How does a binder grip a surface where small nonpolar side chains and exposed backbone lie among long, charged lysines and arginines? That is the problem posed by this site, made of helices and loops, on a CoA-binding domain-containing protein. The binder is a nanobody. All structures here are computed, and each effect on binding is a judgement drawn from a predicted interface, not a measurement.

Target: MDLAEQALTDAKTIAVVGLSRNPGKASHGVAMQLQKAGFRIIPVNPDADELLGEKVYRSLTDIPEPVDLVDVFRPAEFTPEIARQAVAIGAKTLWLQQDIVSAEAREIAESAGLTYIEDRCTAVVRTLARITKP

Starting nanobody: QLQLVESGGGLVQPGGSLRLSCEASGFTIESEWMAWYRQAPGKQRELVAFIYGENYSDYADSVKGRFTISRDNAKNTVYLQMNSLRPEDTAIYYCAKIEFGAHLGDIYYWGKGTPVTVSS

This is the structural model for those sequences.
């Protein structure tokens, strides 16, 4: 089982940074798939109040419960700060979605002991590994 | 009612190209997870490419840079452009719609497949 599969197998609560209200956007489709598979999804978005039936937070540090995995749909330039926030809230995994790579975010996450994954789609890894949550 | 009909398969020499089509009926593809899978003799069915929404697509490593998935919402059709074909691309190619369901697992709706043979 590779690192990405293990991270999703171990996670229950996923914060999705950059979850769009537009159902045509990848962040929306991916988050909905993960939610349907049984993950607890916590949206992080600057404008919306509710997405996928869940309360939306403005930042990771506003989330009042533990987060296992931080799933990021933001341009690479924003990812070092997101990595710092993921470390600060005690997340176990920082995951940058397909086409998002950041040497700085990797360094921040890995130096703090987080599992770091980039340039992969959480929905695809979940589907191929057939991961579900009760 | 839901149907996926693949076409465009055939015999081609190594280095050649083929374009597969998958015409959907009974649903619209615009905000659906659509995929191409393939199955070589004696092997398990494997993901080749997926597409979601306007711009979200990806490929198996073995075909990256050679294959392109696309769609035409007006024709309700998904395409697979296959370039630089190799003998190991020989397989039956299946179009799929994937409906994600938490408690019963994912549901795959498969076409009948279109065979592709790459040989000299």
């Amino acid at each position: 089982m590779d690192l990405a599969e293990q991270a999703l197998t171990d996670a229950k609560t996923i914060a999705v940074v950059g979850l769009s209200r537009n159902p045509g956007k990848a962040s929306h489709g991916v988050a909905m798939q993960l939610q349907k598979a049984g993950f607890r999804i916590i949206p992080v978005n600057p404008d919306a109040d509710e997405l996928l039936g869940e309360k939306v937070y403005r930042s990771l540090t506003d989330i009042p419960e533990p987060v296992d995995l931080v799933d990021v749909f933001r341009p690479a330039e924003f990812t070092p700060e997101i990595a710092r926030q993921a470390v600060a809230i005690g997340a176990k995994t920082l995951w940058l979605q397909q086409d998002i790579v950041s040497a700085e975010a990797r360094e921040i996450a890995e130096s703090a002991g987080l599992t770091y994954i980039e340039d992969r789609c959480t929905a695809v890894v979940r589907t191929l590994a057939r991961i579900t949550k009760p | 009612q839901l149907q996926l009909v693949e076409s465009g398969g055939g015999l081609v020499q190594p280095g050649g190209s083929l374009r597969l089509s998958c015409e959907a009926s009974g649903f619209t593809i615009e905000s659906e997870w659509m995929a191409w899978y393939r199955q070589a003799p004696g092997k398990q069915r494997e993901l080749v490419a997926f597409i979601y929404g306007e711009n979200y697509s990806d490929y198996a490593d073995s075909v990256k840079g050679r294959f392109t998935i696309s769609r035409d919402n007006a024709k309700n059709t998904v395409y697979l452009q296959m370039n630089s074909l190799r003998p190991e691309d020989t397989a039956i190619y299946y179009c799929a719609k994937i409906e994600f369901g938490a408690h019963l697992g994912d549901i795959y709706y498969w076409g009948k497949g279109t065979p592709v043979t790459v040989s000299s």

Numbering runs sequentially along each chain, not by an antibody scheme. At the start, the binder's CDR1 loop sets Trp33 against target Gly29, Val30 and Ala123. CDR2 contributes Phe50, Tyr52 and residues 56 to 58, CDR3 adds Phe100, Ala102 and Asp106, and the framework supplies Leu47. Each round mutates the running best nanobody and is compared with it.

Round 1. What does D106M, in CDR3, do to the starting design?

Result: It is predicted to impair binding severely. Binder Asp106 forms a salt bridge with target Arg126, and with methionine there the nanobody cannot be placed reliably. The likely cause is that a neutral side chain cannot balance the arginine's charge.

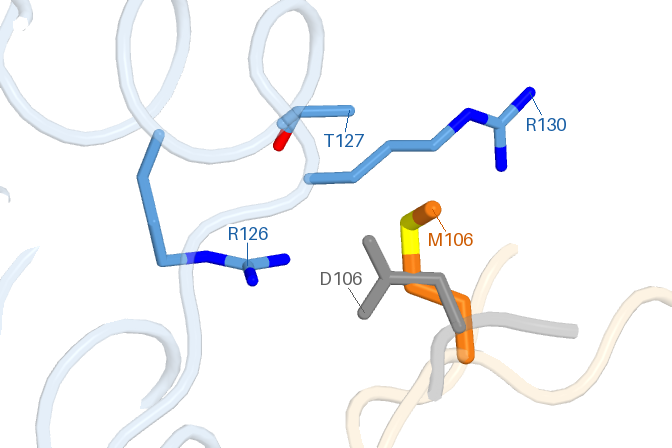
D106M beside target Arg126, Thr127 and Arg130, with the old side chain gray, the new one orange and target residues blue. Only one of the repeated predictions is pictured each time, with dashes for its possible hydrogen bonds; the discussion ignores those that don't recur across predictions.

Round 2. How does S31Y, in CDR1, fare?

Result: The mutation is predicted to improve binding and joins the running best. Serine only grazes target Pro23, whereas tyrosine rests against both Pro23 and Gly24. A larger side chain probably helps by covering the proline's nonpolar ring.

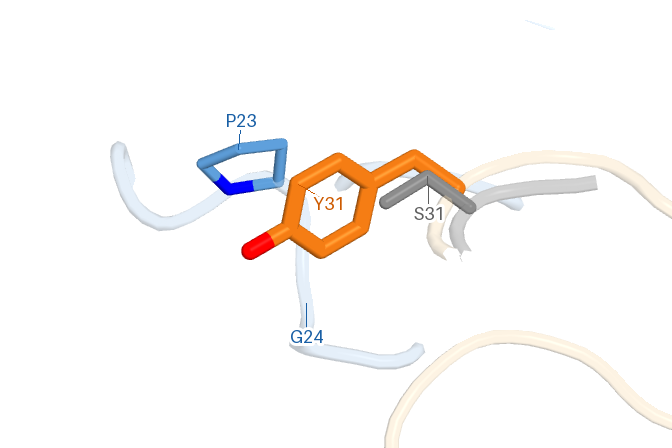
S31Y with target Pro23 and Gly24.

Round 3. What follows from G101W, in CDR3?

Result: Tryptophan is predicted to impair binding and is dropped. The binder's glycine lightly brushes target Lys36 and Ala37, and tryptophan brushes only Lys36. The added bulk finds no new packing and may cost the loop a shape that glycine allows.

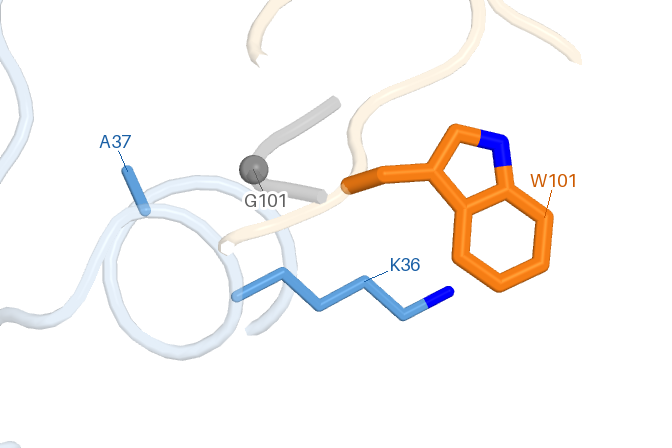
G101W near target Lys36 and Ala37.

Round 4. What happens with D106L, in CDR3?

Result: This is predicted to impair binding greatly, so the binder keeps Asp106. As with methionine, the salt bridge to target Arg126 cannot form and no dependable complex emerges. Both results suggest that nonpolar bulk cannot stand in for this charge.

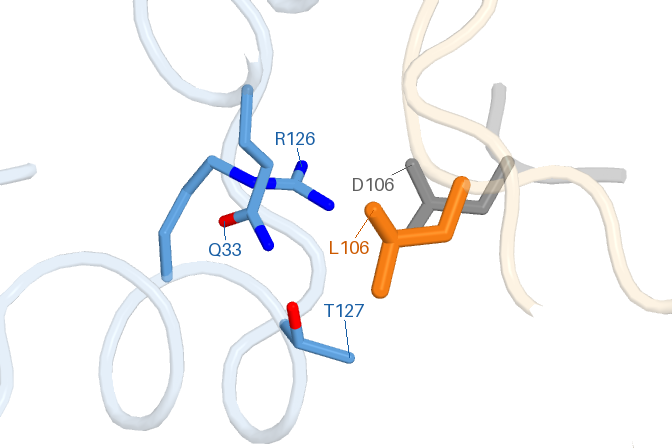
D106L overlaid on the earlier design's pose, with target Gln33, Arg126 and Thr127.

Round 5. How does the interface respond to Y56V, in CDR2?

Result: Valine is predicted to impair binding and is not kept. Tyrosine lies against target Ala26, Val30, Gln98 and Cys121 and hydrogen-bonds to Gln97. Valine retains only Ala26, and binder Asp58 also loses its contact with target Gln98. In this background, nothing appears to make up for the shorter reach.

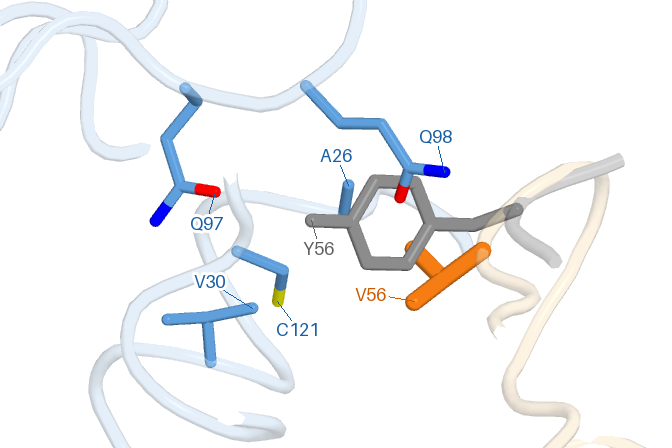
Y56V among target Ala26, Val30, Gln97, Gln98 and Cys121.

Round 6. What is the effect of Y31N, in CDR1?

Result: Predicted binding is about the same, and binder Tyr31 stays. Asparagine gives up target Gly24 but still sits against Pro23, which suggests that the proline is the contact that counts.

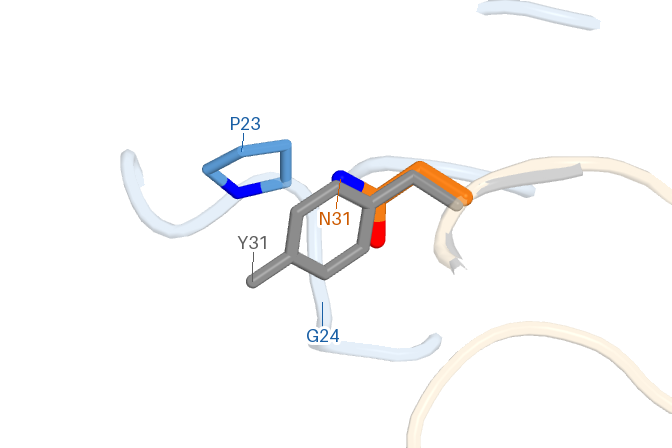
Y31N with target Pro23 and Gly24.

Round 7. What comes of W33F, in CDR1?

Result: The swap is predicted to impair binding and is set aside. Tryptophan spans target Gly29, Val30 and Ala123, while phenylalanine reaches only Gly29. Binder Tyr52 picks up target Ala26, apparently too little to compensate. The double ring seems better sized to bridge these two target helices.

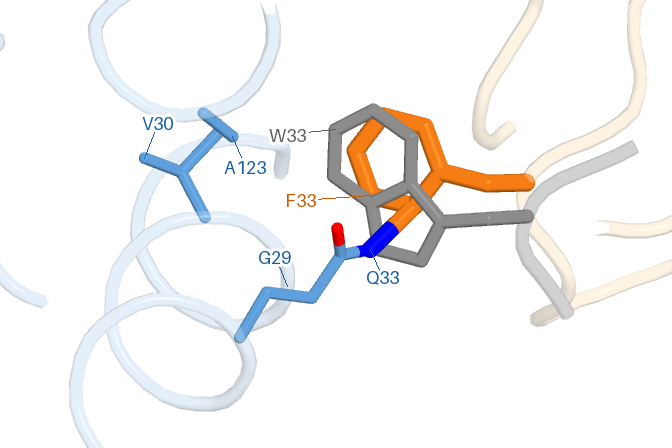
W33F facing target Gly29, Val30, Gln33 and Ala123.

Round 8. How does Y56V+G101L+Y108M, across CDR2 and CDR3, compare?

Result: Together they are predicted to impair binding sharply, and none is kept. Beforehand, binder Tyr56 packs broadly, Gly101 skims target Lys36 and Ala37, and binder Tyr108 skims target Thr127. Afterwards, the nanobody's placement is uncertain. Y56V is unfavorable alone, but each mutation's share here is unknown.

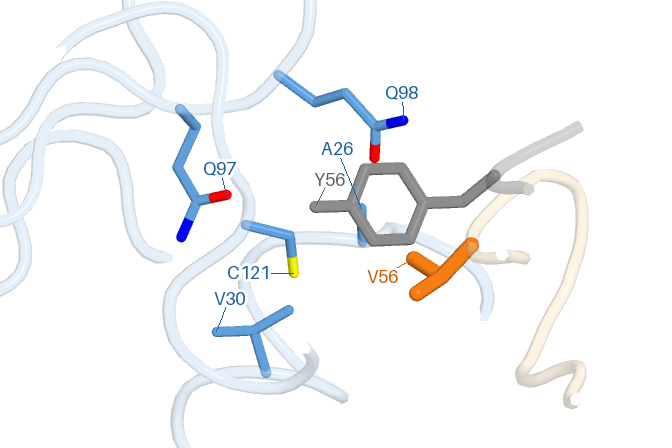
Y56V from this combination, with target Ala26, Val30, Gln97, Gln98 and Cys121.

Round 9. What does Y108K do in CDR3?

Result: It is predicted to impair binding, so tyrosine remains. Binder Tyr108 only just reaches target Thr127, and lysine finds no lasting partner. Binder Asp58 also slips off target Gln98. So faint a direct contact explains little, and the effect may come through loop shape.

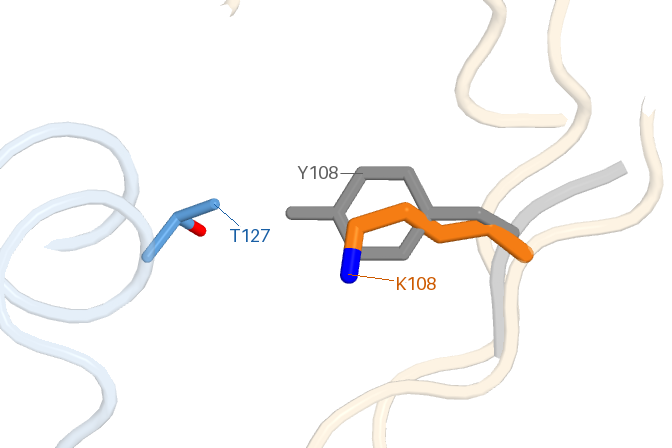
Y108K near target Thr127.

Round 10. Where does D58T, in CDR2, leave the design?

Result: Threonine is predicted to improve binding greatly and is carried forward. Aspartate merely leans on target Gln98, while threonine hydrogen-bonds to it and packs against target Val124. A hydroxyl paired with a methyl group plausibly suits this half-polar spot. The gain comes even though binder Tyr56 loses target Val30 and its hydrogen bond to Gln97.

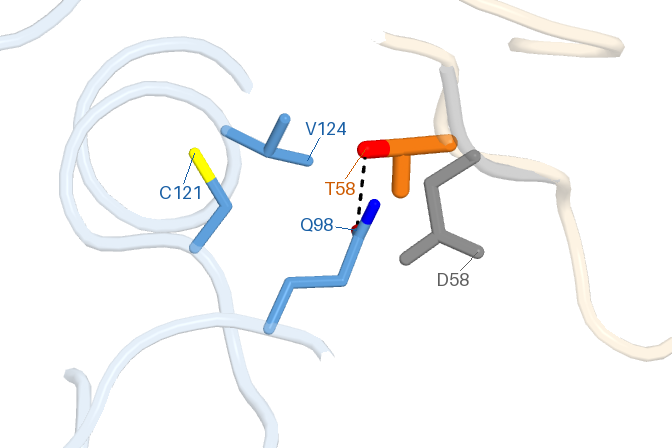
D58T with target Gln98, Cys121 and Val124.

Round 11. What about N55D+Y56L+H103V, in CDR2 and CDR3?

Result: The set is predicted to improve binding and becomes the running best. Binder Asn55 has no stable contact, but Asp55 nestles against target Lys25 and Ala26 and hydrogen-bonds to the Ala26 backbone. Leucine at 56 keeps target Ala26 while giving up Gln98 and Cys121. Binder Val103 grazes target Pro134, where histidine has no regular partner, and binder Trp33 gains target Gln33. An acid beside a lysine may offset the smaller residue at 56, but no single mutation can be credited.

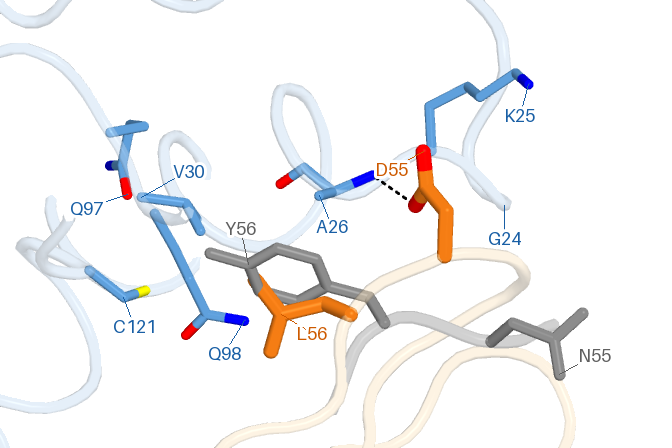
Y56L and N55D with target Gly24, Lys25, Ala26, Val30, Gln97, Gln98 and Cys121.

Round 12. How does A102P, in CDR3, turn out?

Result: Binding is predicted to be essentially unchanged, and alanine stays. Its backbone hydrogen-bonds to target Lys36 and Thr132, and it touches Ala37. Proline, which has no backbone NH to donate, retains only the Thr132 bond. The contacts do not explain why these losses are tolerated.

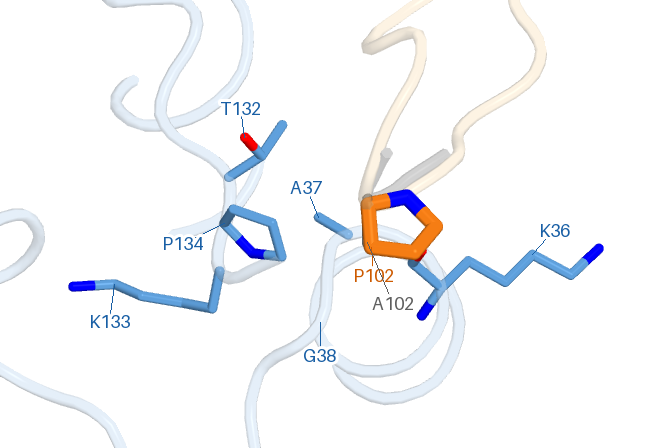
A102P with target Lys36, Ala37, Gly38, Thr132, Lys133 and Pro134.

Round 13. What does E54Q, in CDR2, change?

Result: Glutamine is predicted to impair binding and is discarded. In the running best, binder Glu54 packs against target Gly24, shares a backbone hydrogen bond with it, and forms a salt bridge with target Lys25. Glutamine preserves all but the salt bridge, which points to charge as the cause. Nearby, binder Tyr52 trades target Pro23 and Gly29 for Ala26 and Val30, and binder Leu56 replaces Asp55 against target Lys25.

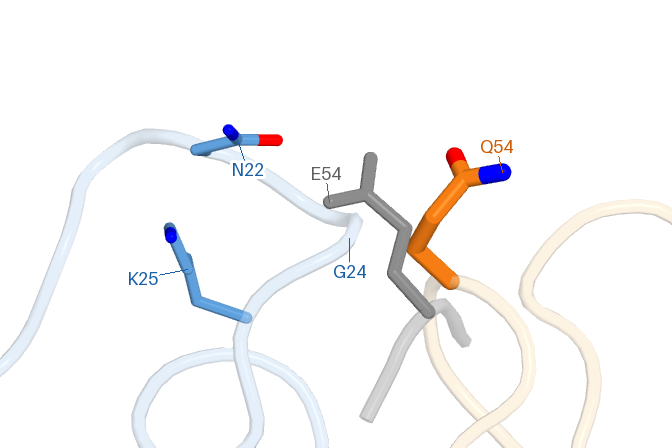
E54Q beside target Asn22, Gly24 and Lys25.

Round 14. How does W33Y+E54K+L56Y, in CDR1 and CDR2, fare?

Result: This trio is predicted to impair binding heavily, and the running best stands. Binder Tyr33 hydrogen-bonds to the backbone of target Gly29 and Val30 but lacks tryptophan's packing against Val30, Gln33 and Ala123. Binder Lys54 and Asp55 let go of the target's Gly24 to Ala26 stretch, although binder Tyr56 regains target Cys121. Repulsion from target Lys25 may contribute, but the three effects cannot be separated.

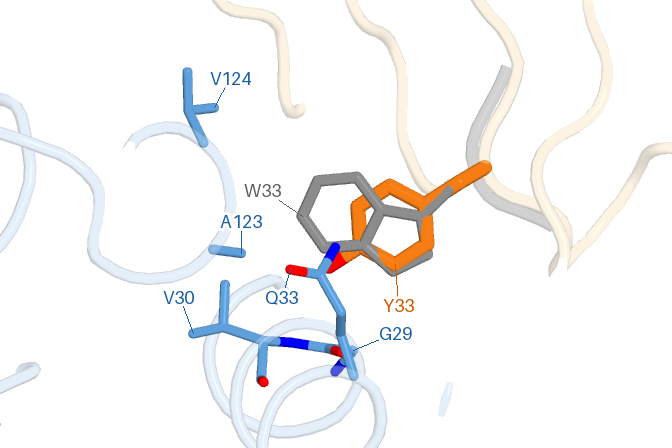
W33Y with target Gly29, Val30, Gln33, Ala123 and Val124.

Round 15. What follows from Y31L, in CDR1?

Result: Leucine is predicted to leave binding much as it is, so tyrosine is retained. Like asparagine, leucine holds target Pro23 without Gly24, again suggesting that reaching the proline is enough. Binder Trp33 loses its hydrogen bond to target Gly29 at no evident cost.

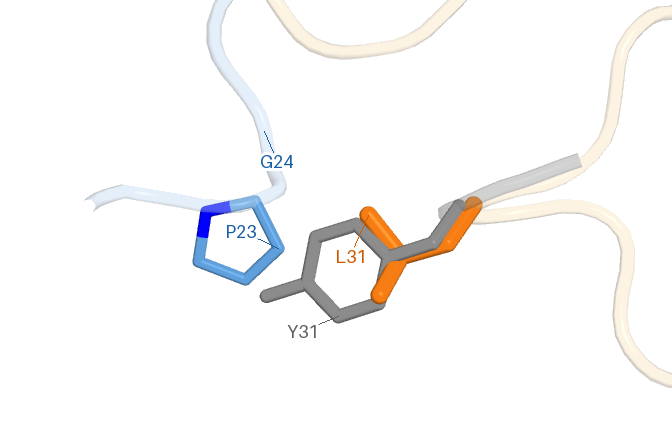
Y31L with target Pro23 and Gly24.

Round 16. What is the effect of Y52D+F100E+G101L, in CDR2 and CDR3?

Result: The combination is predicted to impair binding severely and is not adopted. Binder Tyr52 hydrogen-bonds to the backbone of target Pro23 and covers Gly29, and binder Phe100 rests on target Gln33. The glycine brushes target Lys36, Ala37 and Thr132. The variant has no trustworthy bound position. Trading aromatic rings for acids probably removes useful packing, though the leucine may also matter.

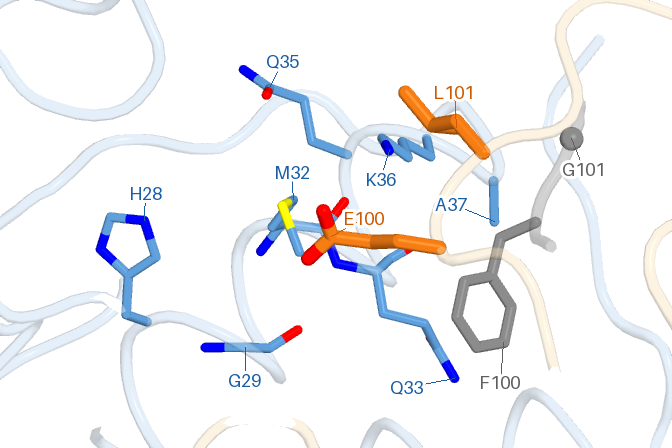
F100E and G101L overlaid on the earlier design's pose, with target His28, Gly29, Met32, Gln33, Gln35, Lys36 and Ala37.

The highest-ranked design is that of round 11, carrying S31Y+N55D+Y56L+D58T+H103V. It is predicted to bind far better than the start, and its interface is modelled with confidence.

Its sequence: QLQLVESGGGLVQPGGSLRLSCEASGFTIEYEWMAWYRQAPGKQRELVAFIYGEDLSTYADSVKGRFTISRDNAKNTVYLQMNSLRPEDTAIYYCAKIEFGAVLGDIYYWGKGTPVTVSS

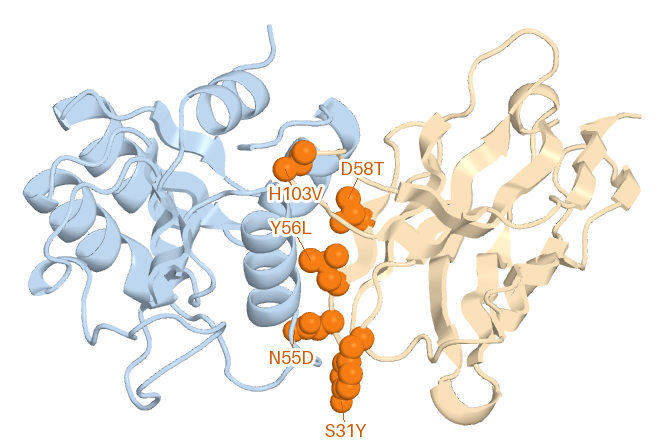
The whole final complex, with the target pale blue, the binder pale orange and side chains that differ from the start as orange spheres.

The predictions favor a binder that meets this target's positive charges with acids: Asp106 for target Arg126, and Glu54 for target Lys25. Across the helices they favor the broad ring of binder Trp33, and at position 58 a threonine that serves both target Gln98 and Val124. Binder position 31 appears to need only enough reach to cover target Pro23, which tyrosine, asparagine and leucine all offer.

Binder Asp55, Leu56 and Val103 are favored as a group. The binder's Leu47, Phe50, Tyr52 and Phe100 supply further packing, though none is tested alone. The predictions argue against neutralizing either salt-bridging acid, shrinking the ring at 33, placing valine alone at 56, putting bulk at 101 or lysine at 108, and, more tentatively, replacing the aromatics at 52 and 100 with acids.